# Design review: a minibinder against an Actinomycetes transcriptional regulator

The starting design is a 73-residue minibinder that lays two helices, joined by a long loop, against a mostly helical site on a transcriptional regulator from Actinomycetes.

Target sequence, possibly a single domain of the protein: MNPTLPHRPPESAGAVTAEDEASARAVLNRLRRAQGQLSGVIAMVEEGRDCRDVVTQLAAVSRALDRAGFKIIAGRMRECATITEDGGTPAMSEAELEKLFLTLA

Starting binder: SRSEITRAILVMADRYDEISAKLYRELGVDPDLDPAPDPALNPGIPPPAAAVFAFEDSLGRLYQRRIRRLARQ

Modelled complex:
């Protein structure tokens, strides 16, 4: 069984729920990518691989985590904008999300 | 009213996703593929996937730097 890719079209411009699911999947994929890369870096250290190679791959892990953080915050900002335009109250304000972005990324 | 920083995040996030999706599609790269630039970490990653992942990372860094630069003004 291959659970890695249940195909689900990401769109529909007016459907917040479908977009939320696609956004969550994209975030999880970035996090899983970083997790796999980190496991590889651990193996390289265990094997005694050259320090330059290890640090290069560790930097790739750090950048993958940054990409995940960017997508998390951007997704929440899109959701916040949609909820606000519909007259609702989002769980986090745009100002709070802006602060998080500037702290993480 | 929406701050300039928030607007920039939203605009650049949309551009980032658009360009990435176009590259994945045009180069036939599965965006869910486990990405390692080192074959020892992810054997069988084809070179087009490694290039797309590296470009996606560079684009994200560029946008994040631009947003942080705006925030310092």
């Amino acid at each position: 069984m291959n659970p890695t890719l249940p195909h689900r079209p990401p769109e529909s411009a007016g459907a917040v729920t479908a977009e939320d699911e696609a956004s969550a999947r994209a975030v999880l994929n970035r996090l899983r990518r970083a997790q796999g890369q980190l496991s590889g870096v651990i193996a390289m250290v265990e094997e005694g691989r050259d320090c330059r190679d290890v640090v290069t791959q560790l930097a790739a892990v750090s950048r993958a985590l940054d990409r995940a953080g960017f997508k998390i915050i951007a997704g929440r900002m899109r959701e916040c904008a949609t909820i606000t335009e519909d007259g609702g109250t989002p769980a986090m304000s745009e100002a709070e999300l802006e602060k998080l972005f500037l702290t993480l990324a | 009213s929406r701050s300039e920083i928030t607007r920039a995040i939203l605009v650049m996030a949309d551009r980032y996703d658009e360009i990435s999706a176009k590259l994945y599609r045009e180069l036939g790269v599965d965006p869910d593929l486990d990405p390692a630039p080192d074959p020892a970490l992810n054997p069988g990653i084809p070179p087009p996937a490694a290039a797309v992942f590296a470009f996606e990372d560079s684009l994200g860094r560029l946008y994040q730097r631009r947003i942080r630069r705006l925030a310092r003004q």

Binder helix 1 sets I9, L10, A13 and Y16 along a nonpolar patch formed by the target's F70, M77 and F101, while I67 and A71 of helix 2 meet target F101 and L102. Charged contacts surround this patch. The binder's D14, D17, E56 and D57 pair with basic target side chains, mostly arginines, and its N-terminal end engages target E94 and E98.

All structures and binding changes described here are computed, and none has been checked by experiment. Each step makes replacements in the best binder so far, called the reference, and is compared with it.

Step 1. L41→P/Q64→K is predicted to weaken binding. In the reference, binder Q64 hydrogen-bonds to target R67 and rests against target F101, while loop residue L41 has no lasting contact. The variant cannot be placed reliably. Lysine beside an arginine may be repelled, though the proline could also disturb the loop.

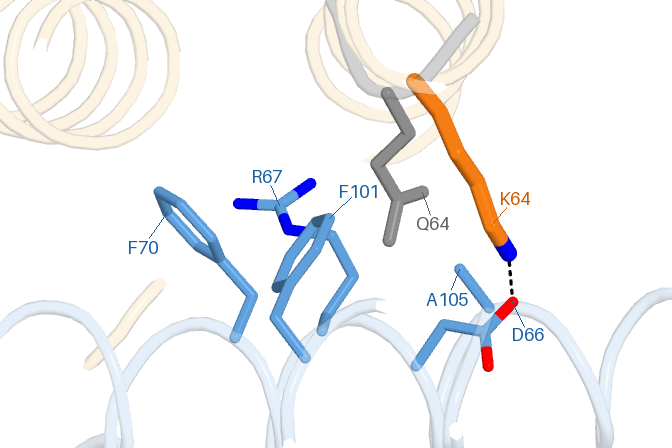
Q64→K, with the old side chain in gray, the new one in orange, and target D66, R67, F70, F101 and A105 in blue. Dashes in these pictures mark polar contacts in a single prediction; the text counts only contacts that most of the models share.

Step 2. G60→E/Q64→W leaves computed binding about level. Glutamate forms a salt bridge with target R67, which the glycine only grazes. Tryptophan gives up the hydrogen bond to that arginine and lies against target F101 and A105. Other contacts shift too, including loss of the bridge from binder D17 to target K71. Gains and losses may cancel, and the reference stays.

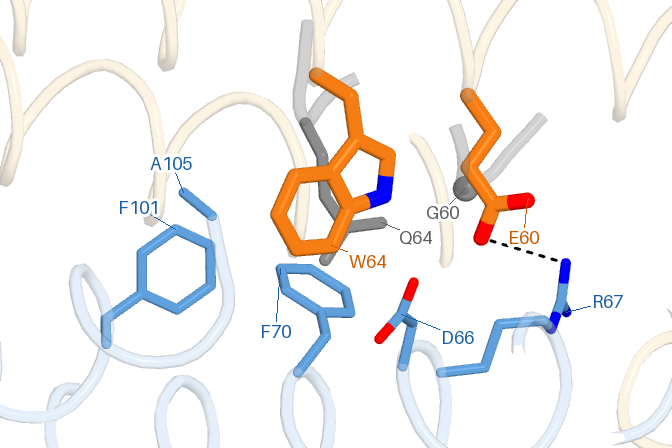
Q64→W and G60→E beside target D66, R67, F70, F101 and A105.

Step 3. With A13→V/L33→A, computed binding goes down. Binder A13 sits against target F70, whereas L33 in the loop has no consistent target partner. No dependable pose emerges. Branched valine may crowd the site or suit the helix less well, but its effect cannot be separated from the loop change.

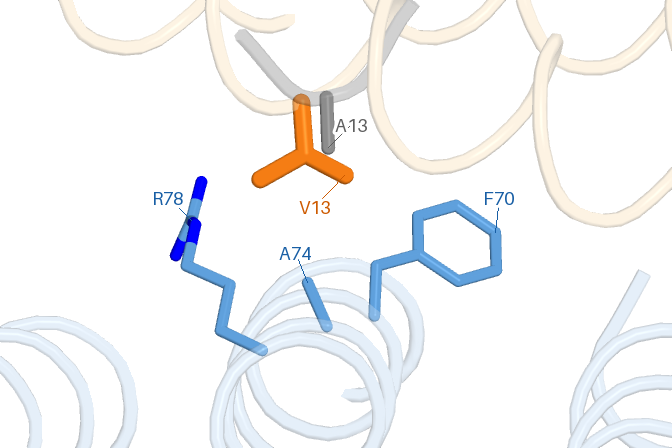
A13→V with target F70, A74 and R78.

Step 4. Y16→F comes out ahead in the prediction. Tyrosine in helix 1 contacts target R67 and F70, and phenylalanine keeps only R67. Elsewhere, binder D32 gains a salt bridge to target R25 and binder D57 reaches target A64, while binder P35 and E56 let go of target R33. Removing the hydroxyl may let the binder settle differently, though the local contacts do not explain the gain. This variant becomes the reference.

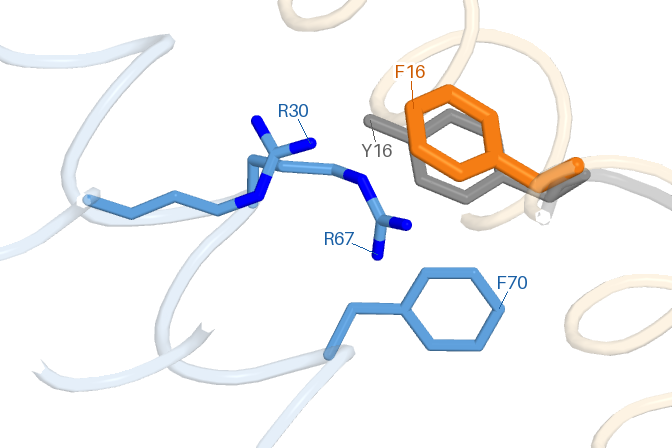
Y16→F near target R30, R67 and F70.

Step 5. E56→M/S58→Y is predicted to destabilize the complex greatly. Methionine cannot keep the salt bridge from binder E56 to target R30, and tyrosine adds bulk where serine only brushes target R63. Either could matter, and the variant's placement is too uncertain to tell.

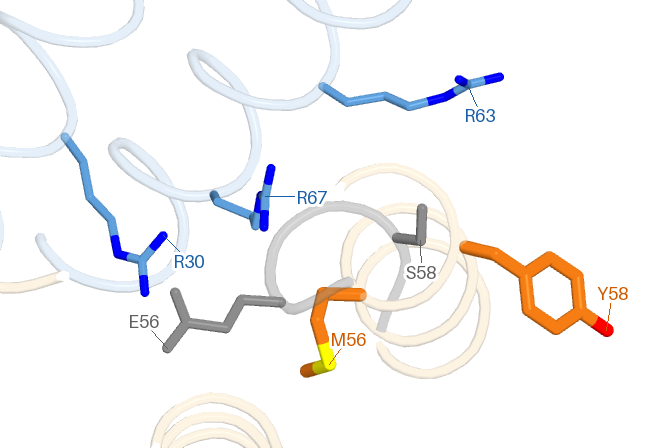
E56→M and S58→Y with target R30, R63 and R67.

Step 6. E56→K sends computed binding sharply down. The acid that pairs with target R30 becomes a base, and no reliable pose remains. This single replacement suggests that the negative charge matters here, consistent with step 5, although lysine probably adds repulsion as well.

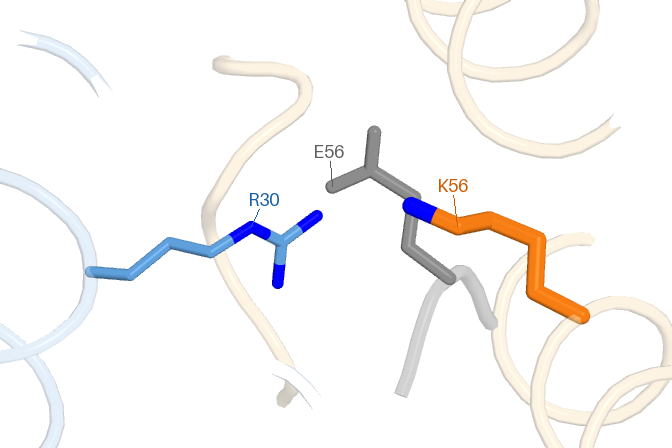
E56→K next to target R30.

Step 7. R2→K/S3→R falls far behind in the prediction. At the binder's N-terminus, R2 bridges to target E94 and S3 hydrogen-bonds to target E98. Basic residues look compatible with these acids, yet the variant finds no convincing position. The geometry of the original contacts may count for more than added charge.

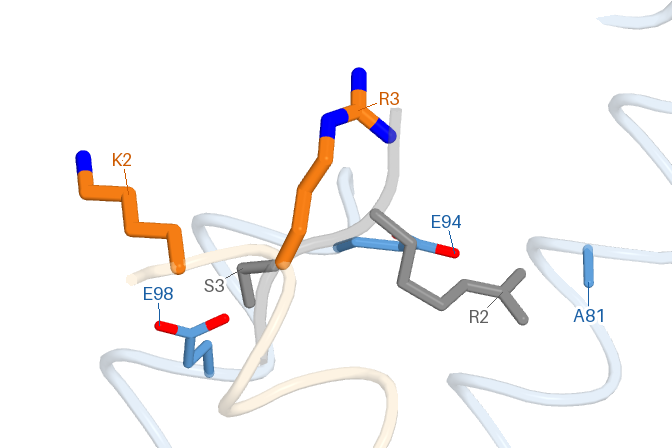
R2→K and S3→R, with the variant laid onto the reference pose, near target A81, E94 and E98.

Step 8. I67→W is predicted to be very harmful. The isoleucine, late in helix 2, leans on target F101, and with tryptophan the binding mode becomes uncertain. Both side chains are hydrophobic, so the likely difficulty is fitting a large, rigid ring into this space.

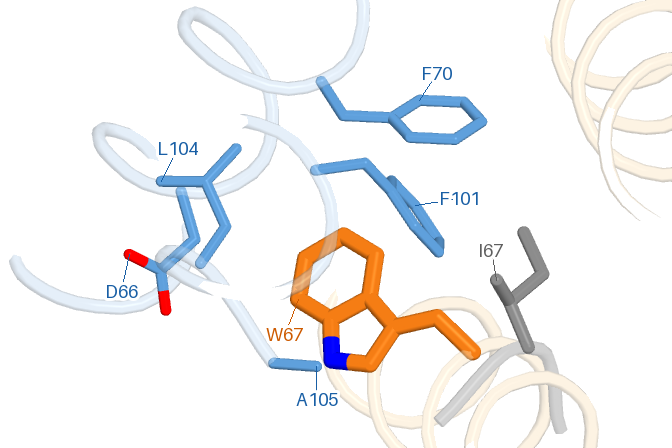
I67→W among target D66, F70, F101, L104 and A105.

Step 9. For T6→H, computed binding drops steeply. Binder T6 touches target M77 and E94 and hydrogen-bonds to target E98. The histidine variant has no trustworthy pose. Its larger ring probably cannot reproduce threonine's combination of a close fit and a well-placed hydroxyl.

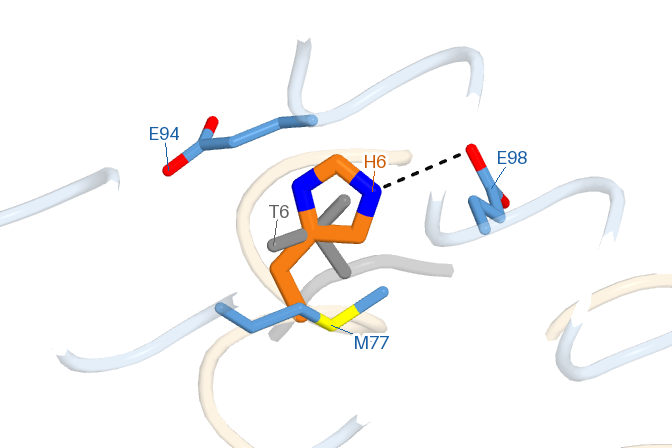
T6→H with target M77, E94 and E98.

Step 10. I5→Q/D14→A is predicted to weaken binding severely. In helix 1 of the reference, I5 lies along target E98 and D14 forms a salt bridge with target R78. The pair makes one position polar and strips the charge from the other. The resulting complex is poorly defined, and neither replacement can be singled out.

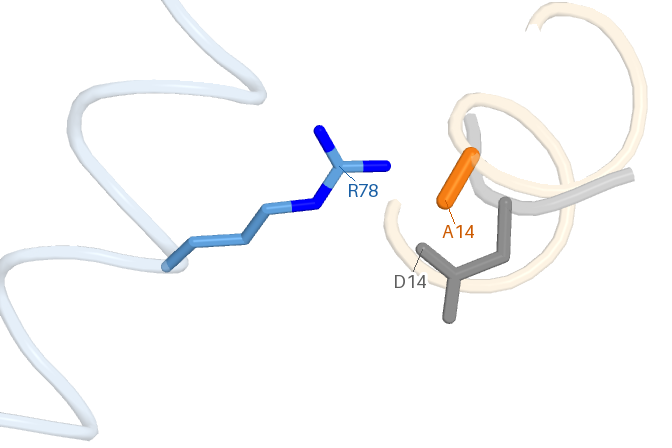
D14→A and target R78, with the variant laid onto the reference pose.

Step 11. I5→Y/R61→G comes out far behind in the prediction. Binder R61 sits close to the like-charged target R63, but it also rests against that residue and bridges to target D66. Glycine removes all of this and may loosen helix 2, while tyrosine may be too large where I5 meets target E98. No reliable pose distinguishes these explanations.

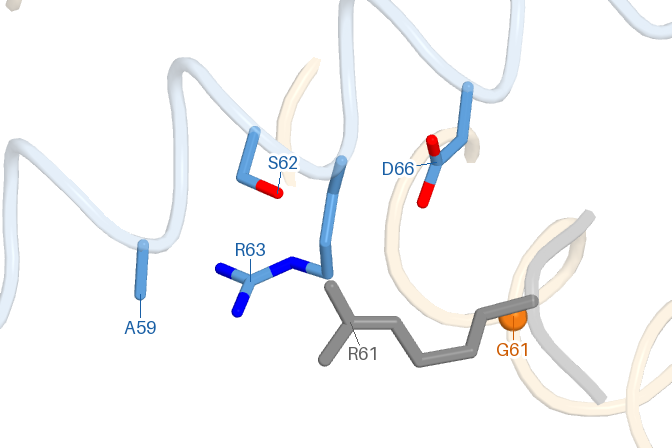
R61→G beside target A59, S62, R63 and D66.

Step 12. A40→G/F53→L strongly destabilizes the modelled complex. The binder's loop residue A40 touches target G40, and its F53 lies against target R33. The variant cannot be positioned with confidence. Losing an aromatic face beside an arginine could be costly, as could a more flexible loop.

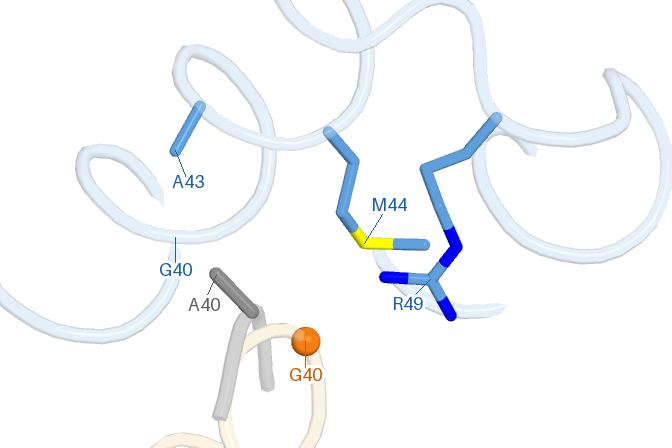
Binder A40→G facing target G40, A43, M44 and R49.

Step 13. A13→P lowers computed binding by a wide margin. In this reference the alanine only skims target F70, A74 and R78, so there is little contact to lose, yet the pose becomes unreliable. Proline lacks the backbone hydrogen-bond donor a helix needs and probably distorts helix 1.

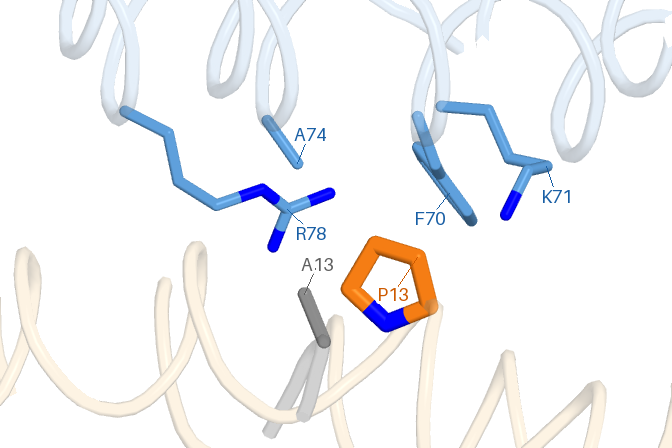
A13→P near target F70, K71, A74 and R78.

Step 14. D32→L/R61→L is predicted to be harmful. Leucine at binder position 32 still touches target R25 but loses the salbridge to it and the hydrogen bond to target N29. Leucine at 61 loses the bridge to target D66 and hardly reaches target R63 and R67. Binder D57 also gives up packing against target R63 and A64 and gains a bridge to target R33. The lost polar pairings apparently outweigh any relief from like-charge repulsion.

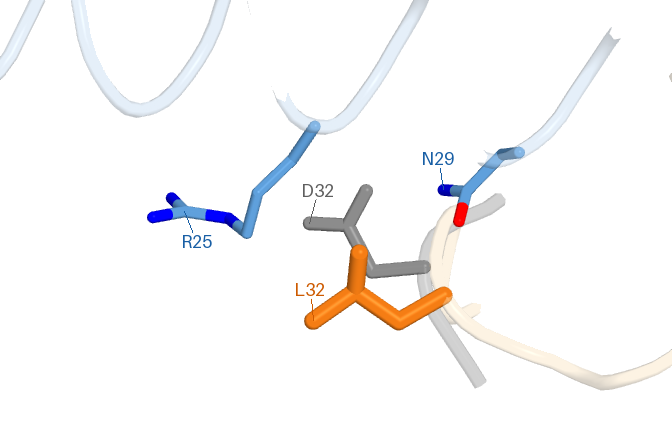
D32→L with target R25 and N29.

Step 15. With S3→K/D57→Y, predicted binding is much weaker. Binder S3 hydrogen-bonds to target E98, and D57 bridges to target R30 while fitting against target R63 and A64. No clear pose survives. A bulky neutral ring may suit that basic site poorly, but position 3 again takes a long basic residue, as in step 7, and could share the blame.

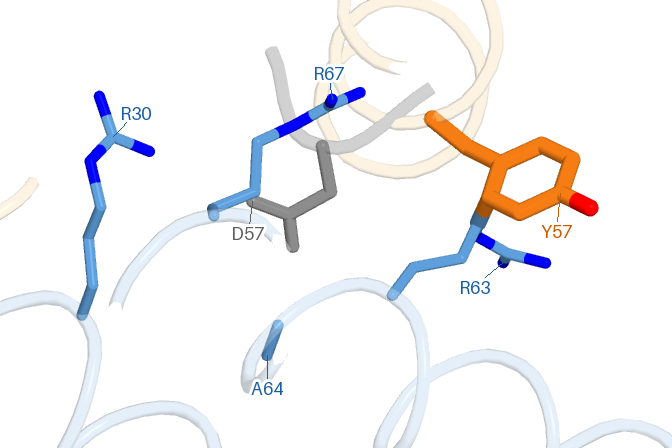
D57→Y among target R30, R63, A64 and R67.

Step 16. S20→R brings a large fall in computed binding. This helix 1 serine has no persistent target contact and the variant has no dependable pose, so contacts do not explain the result. Repulsion from the target's arginine-rich surface is one possibility.

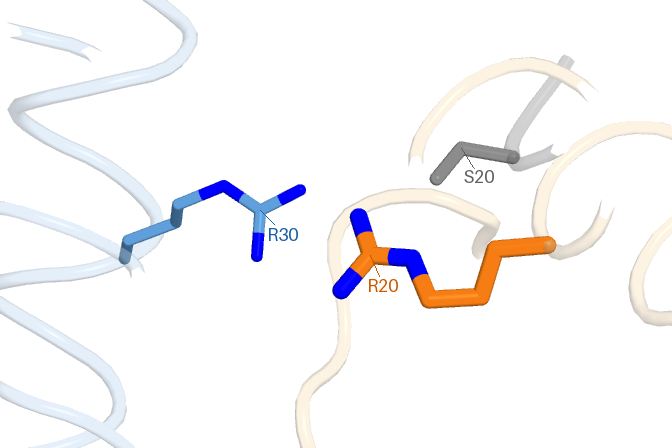
S20→R and target R30.

Step 17. D14→Y is predicted to destabilize the complex badly. The aspartate's salt bridge to target R78 is no longer possible, and the binder's placement becomes uncertain. Together with step 10, this points to a need for the acid, although tyrosine's bulk may contribute.

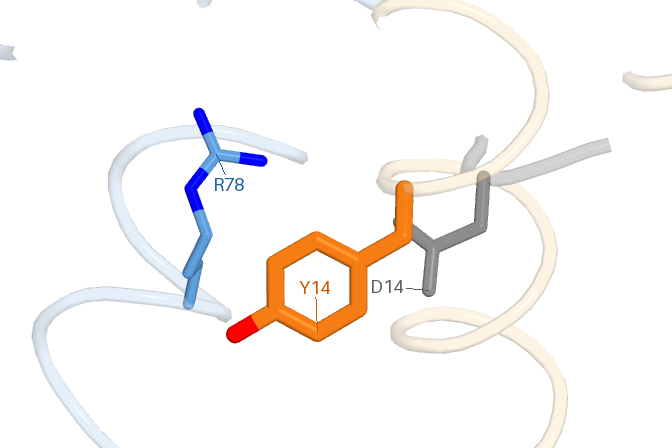
D14→Y beside target R78.

Step 18. R2→K/L10→Y trails far behind in the prediction. Binder L10 nestles against target M77 and R78, and R2 pairs with target E94. The variant yields no credible pose. Tyrosine may overfill the leucine's site, but R2→K also appears in step 7 and is never tested alone, so it cannot be assumed harmless.

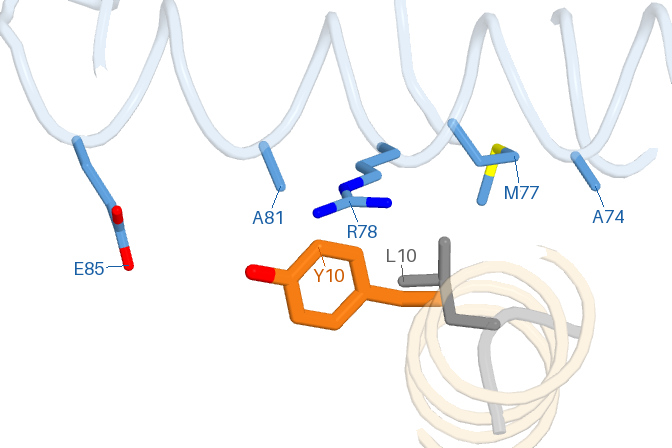
L10→Y with target A74, M77, R78, A81 and E85.

Step 19. A54→E/Q64→I is predicted to strengthen binding greatly. Glutamate gives binder position 54, previously without a steady partner, a salt bridge to target R33. Isoleucine keeps the contacts that glutamine makes in this reference with target D66, F70 and F101, and adds target L104 and A105. Binder F53 also gains packing and a backbone hydrogen bond with target R30, and binder R61 loses its close like-charge approach to target R63. Both the new charge pair and fuller nonpolar packing plausibly help, though neither is isolated. Both replacements are kept.

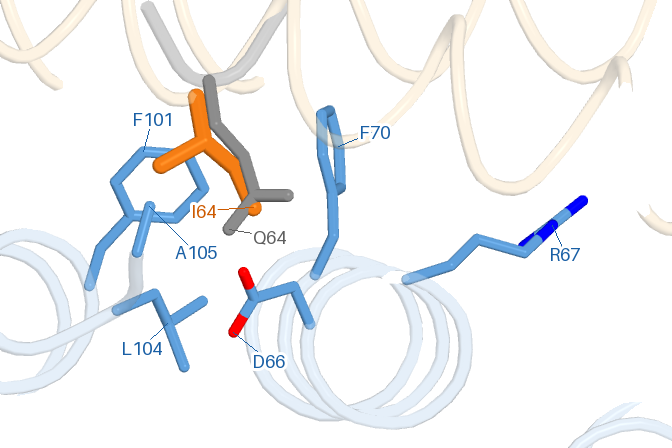
Q64→I among target D66, R67, F70, F101, L104 and A105.

The best design overall is that of step 19, carrying Y16→F/A54→E/Q64→I. Its computed binding is far above that of the start, and its interface is predicted with confidence.

Final binder: SRSEITRAILVMADRFDEISAKLYRELGVDPDLDPAPDPALNPGIPPPAAAVFEFEDSLGRLYIRRIRRLARQ

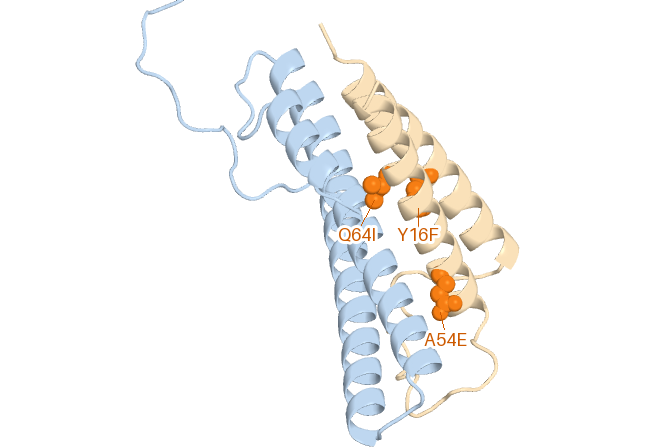
The whole final complex, with the target in pale blue, the binder in pale orange, and side chains that differ from the start as orange spheres.

The predictions favor a binder that answers this target's arginines with acids: D14 and D17 for target R78, D32 for target R25, E54 for target R33, and E56 and D57 for target R30. They also favor keeping the partners of the target's own acids, namely binder R2 for target E94, R61 for target D66, and the small hydroxyl residues S3 and T6 for target E98.

Over the nonpolar patch, from target F70 and M77 to the C-terminal F101 through A105, the favored design uses aliphatic side chains at binder I9, L10, I64 and I67. Alanine stays at binder position 13, and phenylalanines at 16 and 53 lie against target arginines. The predictions argue against removing paired acids, putting positive charge at binder positions 20 or 56, placing proline within helix 1, and forcing larger rings into positions 6 and 67.